Student: What is the target, and where does the binder sit on it?

Tutor: It is a YCII-related domain-containing protein from core chlorophytes, possibly just one domain of it. The site spans a helical stretch, a loop and the strand that follows.

Student: The target sequence is: MASAAAAPPPTKYFLLEYKYVPDILEKRGPFRAAHIEGAKKQAEAGKMVLGGAFGESPEGALFVFRDTTAEEVEKFVQADPYVQNGLVPSWKIKPYAVVVGPHA

The starting nanobody is: QVQLQESGGGLVQAGGSLRLSCAASEHISSSYLLGWFRQAPGKEREFVAAIFVSSGNTYYADSVKGRFTISRDNAKRTQYLQMSSLKPEDTAVYYCAATRVSQGGRTVEGWSYWGQGTQVTVSS

How does it make contact?

Tutor: Counting sequentially along each chain, not by an antibody scheme, the binder's CDR3 hydrogen-bonds along the target's backbone from P89 to I93. CDR2 meets target Q78 and W91, and CDR1 adds L33 against W91. Every structure and binding effect here is computed, not measured. Each trial is compared with the parent, the best design so far.

Student: The first trial is F52Y. The binder's F52, in CDR2, rests against target Q78 and W91. What does a hydroxyl do?

Tutor: It is predicted to impair binding severely. Y52 keeps both contacts, but binder S54 loses its hydrogen bond to Q78, and binder Y59 leaves W91. The extra polar group probably shifts the fit of the whole loop.

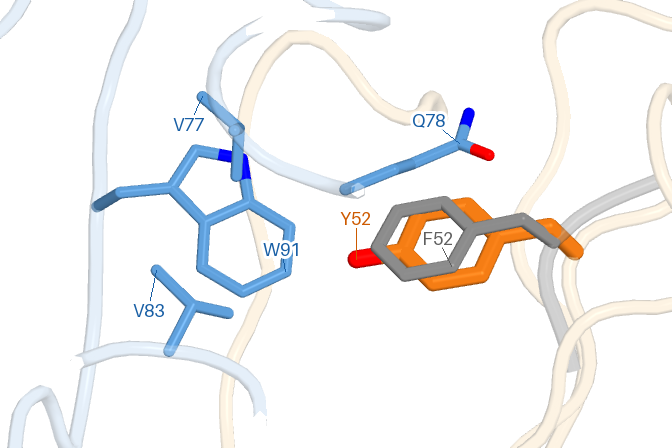
F52Y beside target V77, Q78, V83 and W91, with the old side chain gray, the new one orange and target residues blue. The close-ups each come from a single predicted structure, whose polar contacts are dashed; only those that persist from model to model count as bonds in the text.

Student: What about G104T/R106F, in CDR3? G104 bonds backbone to backbone with target W91. R106 does likewise with P89, touches G86 and hydrogen-bonds to Q84's backbone.

Tutor: Predicted affinity falls sharply, and no reliable pose emerges. Threonine may restrict a backbone that needs glycine's freedom, and phenylalanine cannot offer arginine's side-chain hydrogen bonds, but either edit could be responsible.

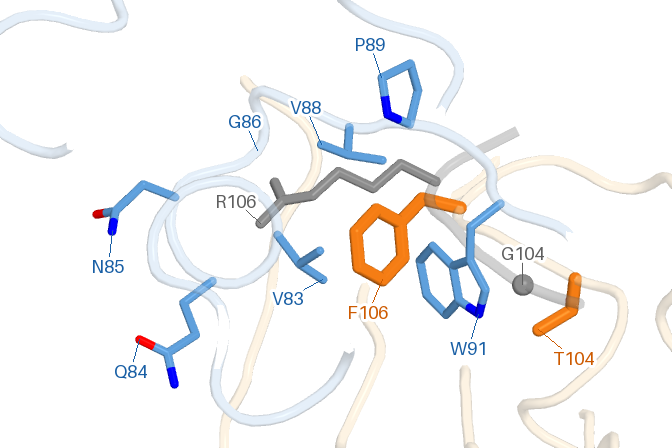
G104T/R106F with target V83 through G86, V88, P89 and W91.

Student: Binder N57, in CDR2, only grazes target Q78 and Q84. How does N57T fare?

Tutor: Much worse in predicted affinity, with the binder's placement left uncertain. Losing such faint contacts does not explain so large a drop.

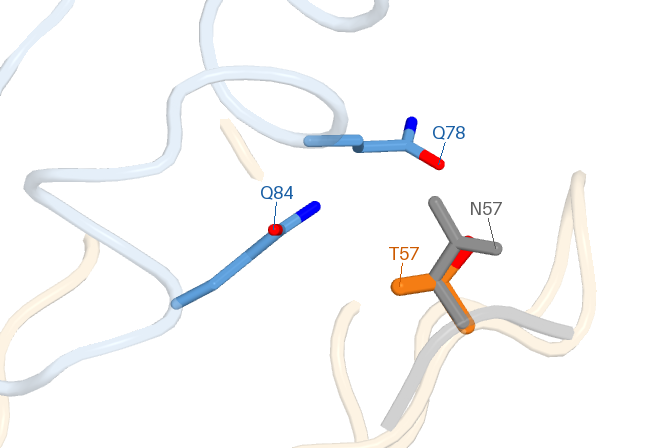
N57T overlaid on the parent's pose, near target Q78 and Q84.

Student: And N57V, replacing that same lightly touching asparagine?

Tutor: This edit is predicted to improve binding, so it becomes part of the parent. V57 settles against target Q84. Valine is shaped much like threonine, with a methyl in place of the hydroxyl, which suggests that this spot favors a nonpolar surface. Glutamine has a polar tip, but its methylene groups can support such packing.

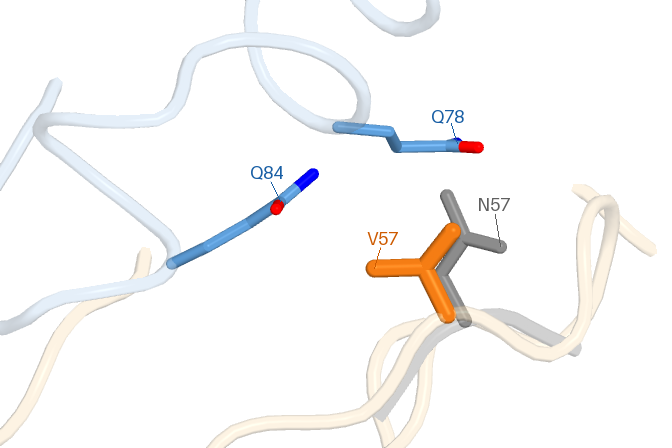
N57V beside target Q78 and Q84.

Student: F52M changes the ring lying against target Q78 and W91. What happens?

Tutor: Predicted affinity drops steeply, and the complex has no dependable arrangement. Methionine is hydrophobic but flexible, and lacks a flat face. Taken with the tyrosine result, this suggests a snug space suited to a plain aromatic ring.

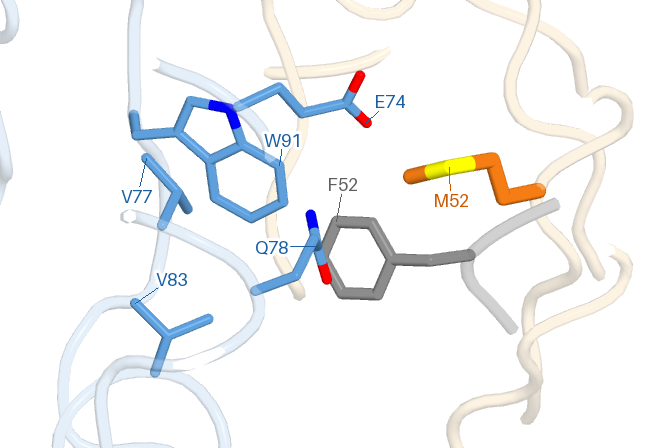
F52M among target E74, V77, Q78, V83 and W91.

Student: Take V101R/G105V, in CDR3. V101 leans on target E74 and makes a backbone hydrogen bond to W91, while G105 just brushes V88 through W91.

Tutor: The pair is predicted to impair binding greatly, and the pose is unresolved. Arginine could in principle pair with E74, but it may be too long here, or valine may crowd the neighboring backbone bonds. The effects cannot be separated.

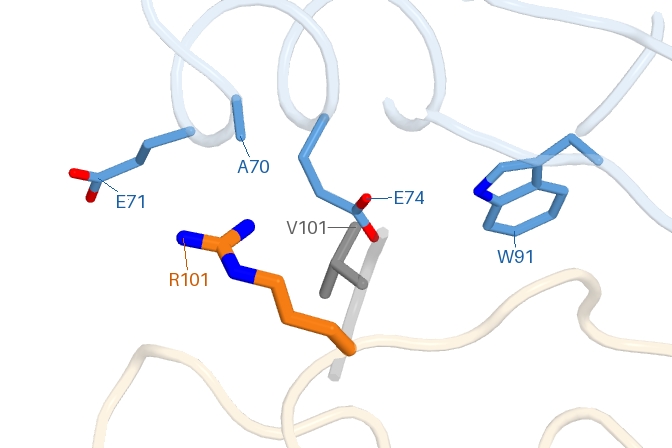
V101R with target A70, E71, E74 and W91.

Student: What of Y59R/G104L? In this parent, CDR2's Y59 lies against target Q84 and W91, and G104 has its backbone bond to W91.

Tutor: A large fall in predicted affinity follows, without a trustworthy pose. Both edits alter contacts with W91, one trading a ring for a flexible charged chain and the other adding bulk where there was no side chain. Either might disturb the fit.

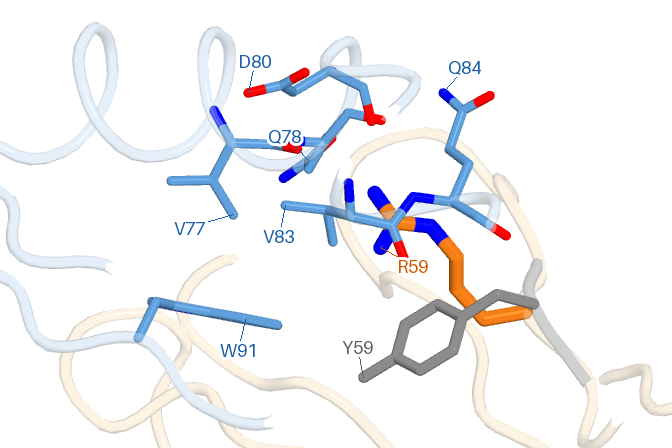
Y59R overlaid on the parent's pose, with target V77, Q78, D80, V83, Q84 and W91.

Student: Now G105N/R106K. G105 skims target V88 through W91, and R106 now touches G86 and bonds to P89's backbone.

Tutor: Predicted affinity falls a long way, and the binder finds no clear position. Preserving the positive charge is not enough in this combination, though the trial alone cannot say which edit does the damage.

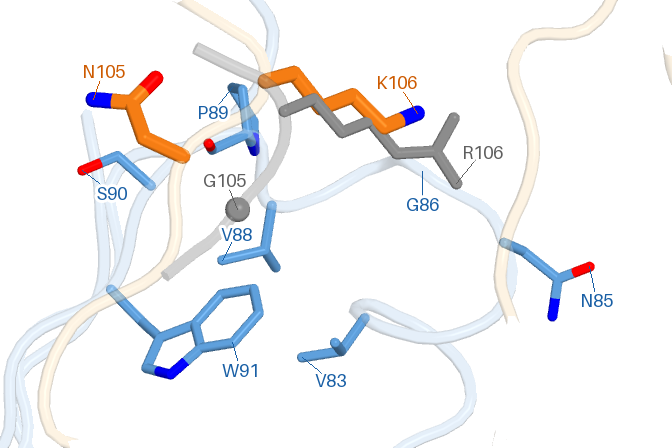
G105N/R106K with target V83, N85, G86 and V88 through W91.

Student: R100, in the binder's CDR3, has no lasting contact with the target. What does R100I do?

Tutor: It is predicted to impair binding heavily, leaving the docking uncertain. Target contacts cannot account for that. Perhaps arginine helps hold CDR3 in shape, since a residue can matter without touching the target.

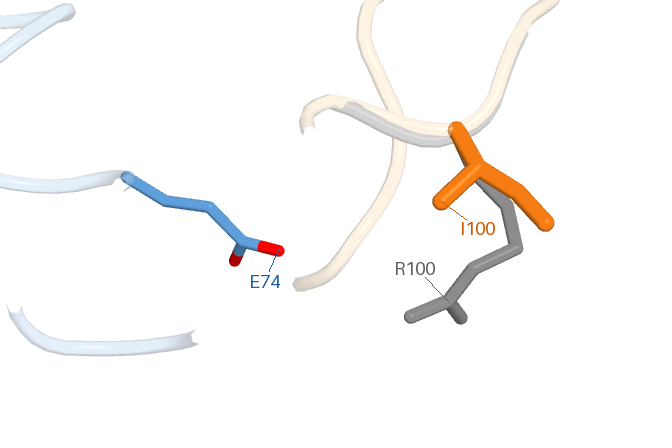
R100I overlaid on the parent's pose, near target E74.

Student: How about S102T/G105N? CDR3's S102 bonds backbone to backbone with target I93, and G105 lightly touches V88 through W91.

Tutor: Again predicted affinity falls sharply, and no pose is convincing. G105N appears in two unfavorable pairs, which casts suspicion on it, but threonine's branching next to the backbone could also matter.

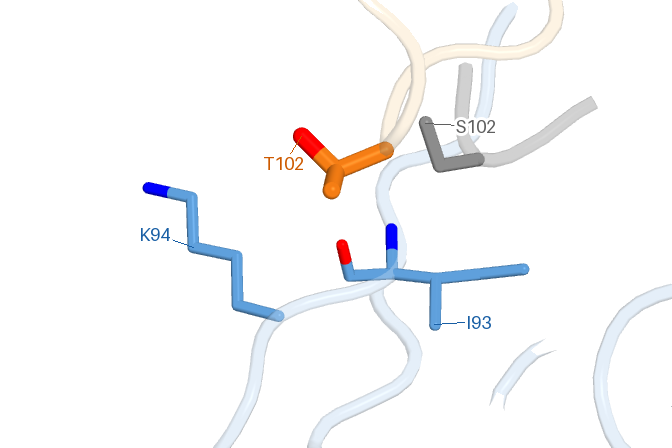
S102T beside target I93 and K94.

Student: Binder S55, in CDR2, hydrogen-bonds to target Q78. What comes of S55D?

Tutor: A steep loss of predicted affinity, with no settled binding mode. Serine's hydroxyl can donate or accept a hydrogen bond. Aspartate normally only accepts, and its charge is costly to shield from water, so it may be a poorer partner for Q78.

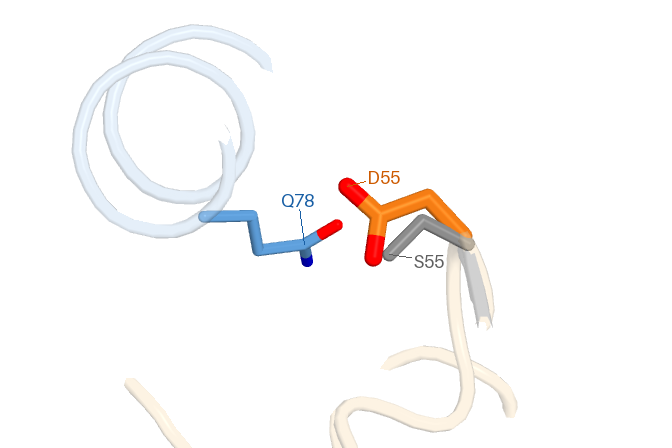
S55D overlaid on the parent's pose, beside target Q78.

Student: S54A/S55Y changes both CDR2 serines that hydrogen-bond to target Q78. What is the result?

Tutor: Together they are predicted to impair binding badly, and the pose becomes unreliable. Alanine has no hydroxyl, and tyrosine holds its own much farther out, so both bonds are plausibly lost. Neither edit's share is known.

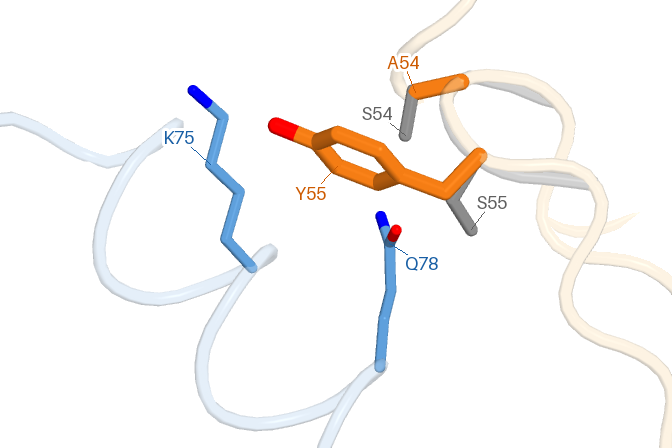
S54A/S55Y overlaid on the parent's pose, with target K75 and Q78.

Student: Consider V101L/G104L. Both binder residues make backbone bonds to target W91, and V101 also touches E74.

Tutor: Predicted affinity falls far below the parent's, with no firm placement. Added bulk may keep CDR3 from approaching the strand closely. Every variant replacing G104 has fared poorly, though always with a second edit present.

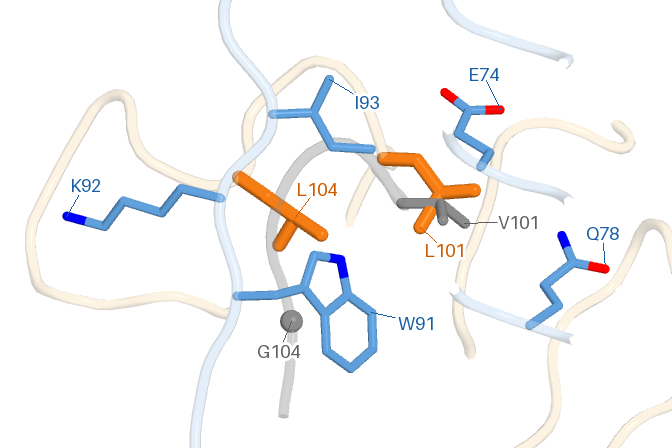
V101L/G104L overlaid on the parent's pose, with target E74, Q78, W91, K92 and I93.

Student: What does R106K do alone, given arginine's contact with target G86 and backbone bond to P89?

Tutor: It is predicted to impair binding strongly, and the arrangement is again uncertain. So lysine could explain the G105N/R106K result by itself. It keeps both the charge and the backbone groups, which suggests that side-chain shape matters, although the contacts do not show how.

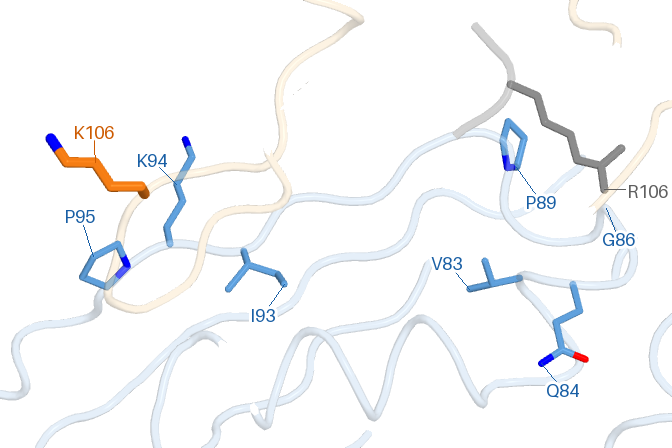
R106K overlaid on the parent's pose, with target V83, Q84, G86, P89, I93, K94 and P95.

Student: And S31V/R106P? S31, in CDR1, scarcely reaches target E74, while R106 meets G86 and P89.

Tutor: The fall in predicted affinity is large, and no credible pose remains. Proline has no backbone NH and restricts the chain, so it could disrupt the pairing with P89. S31V may contribute too.

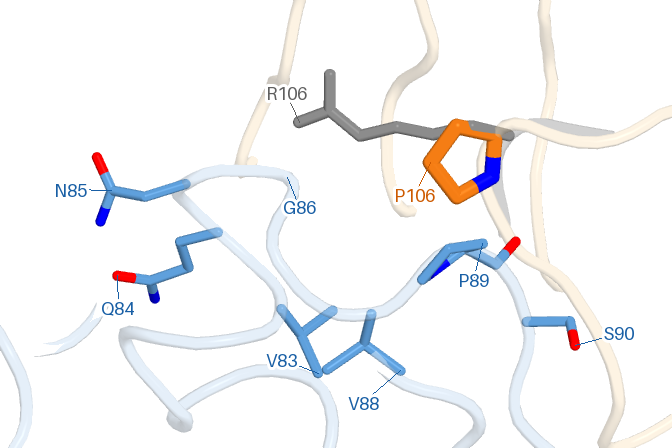
R106P with target V83 through G86 and V88 through S90.

Student: What about S55N/Q103W? S55 bonds to target Q78, and CDR3's Q103 makes only glancing contact with W91 and K92.

Tutor: These edits are predicted to impair binding markedly, leaving the pose in doubt. Asparagine may misplace the bond to Q78, or tryptophan may be too bulky beside the strand.

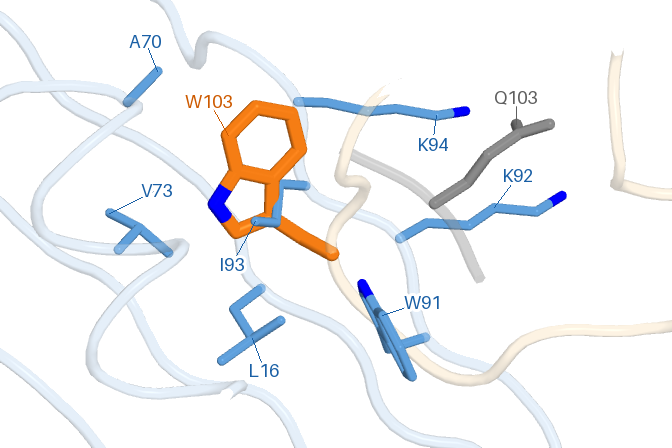
Q103W overlaid on the parent's pose, with target L16, A70, V73 and W91 through K94.

Student: Then S102Y/R106T. S102 bonds to the backbone of target I93, and R106 to that of P89 while touching G86.

Tutor: Predicted affinity rises, and both edits are kept. Y102 and T106 retain the backbone bonds, although position 106 gives up its G86 contact. Elsewhere, binder F52 gains packing on target V83, and binder T107 gains a hydrogen bond to P89's backbone.

Threonine favors extended backbones and might let CDR3 lie closer, but neither edit can be credited alone. The pair does show that position 106 can do without a positive charge, at least alongside Y102.

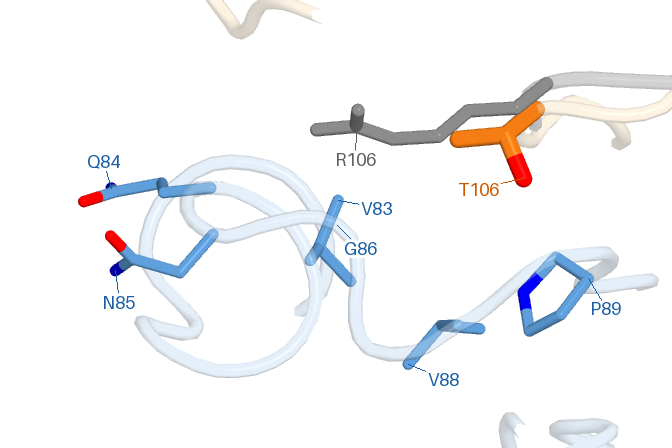
R106T with target V83 through G86, V88 and P89.

Student: Which design is best overall?

Tutor: The one carrying N57V/S102Y/R106T. Its predicted affinity is far above that of the starting nanobody, and its interface is modelled with confidence. Its sequence is: QVQLQESGGGLVQAGGSLRLSCAASEHISSSYLLGWFRQAPGKEREFVAAIFVSSGVTYYADSVKGRFTISRDNAKRTQYLQMSSLKPEDTAVYYCAATRVYQGGTTVEGWSYWGQGTQVTVSS

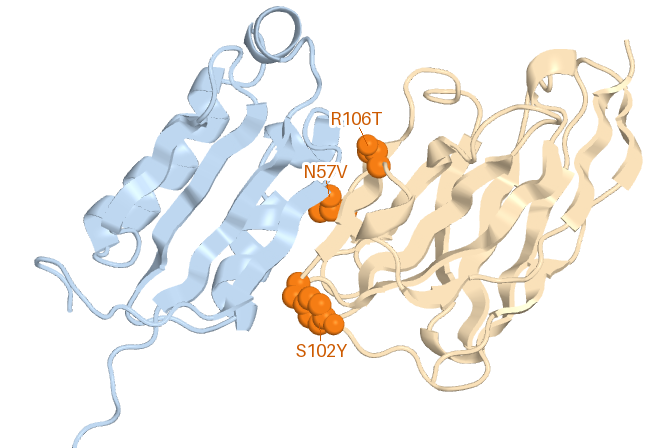
The whole final complex, with the target pale blue, the binder pale orange and side chains that differ from the start as orange spheres.

Student: So what does this target want from a binder?

Tutor: The predictions favor a CDR3 that follows the target's backbone, with binder V101 and G104 bonding to W91, Y102 to I93, and T106 and T107 to P89. They favor compact valine at 101, against target E74, and tyrosine at 102 together with threonine at 106. Glycines at 104 and 105 look safest, though neither is changed alone.

Beside that pairing, they favor hydrophobic packing: binder L33 on target W91, a plain phenylalanine at 52 against Q78, V83 and W91, and V57 and Y59 against Q84. Small, neutral hydroxyl side chains at 54 and 55 suit target Q78.

They disfavor tyrosine or methionine at 52, aspartate at 55, threonine at 57, isoleucine in place of R100 and lysine at 106. More tentatively, they argue against proline at 106 and added bulk at 101 or 103 through 105, where CDR3 runs along the target's strand.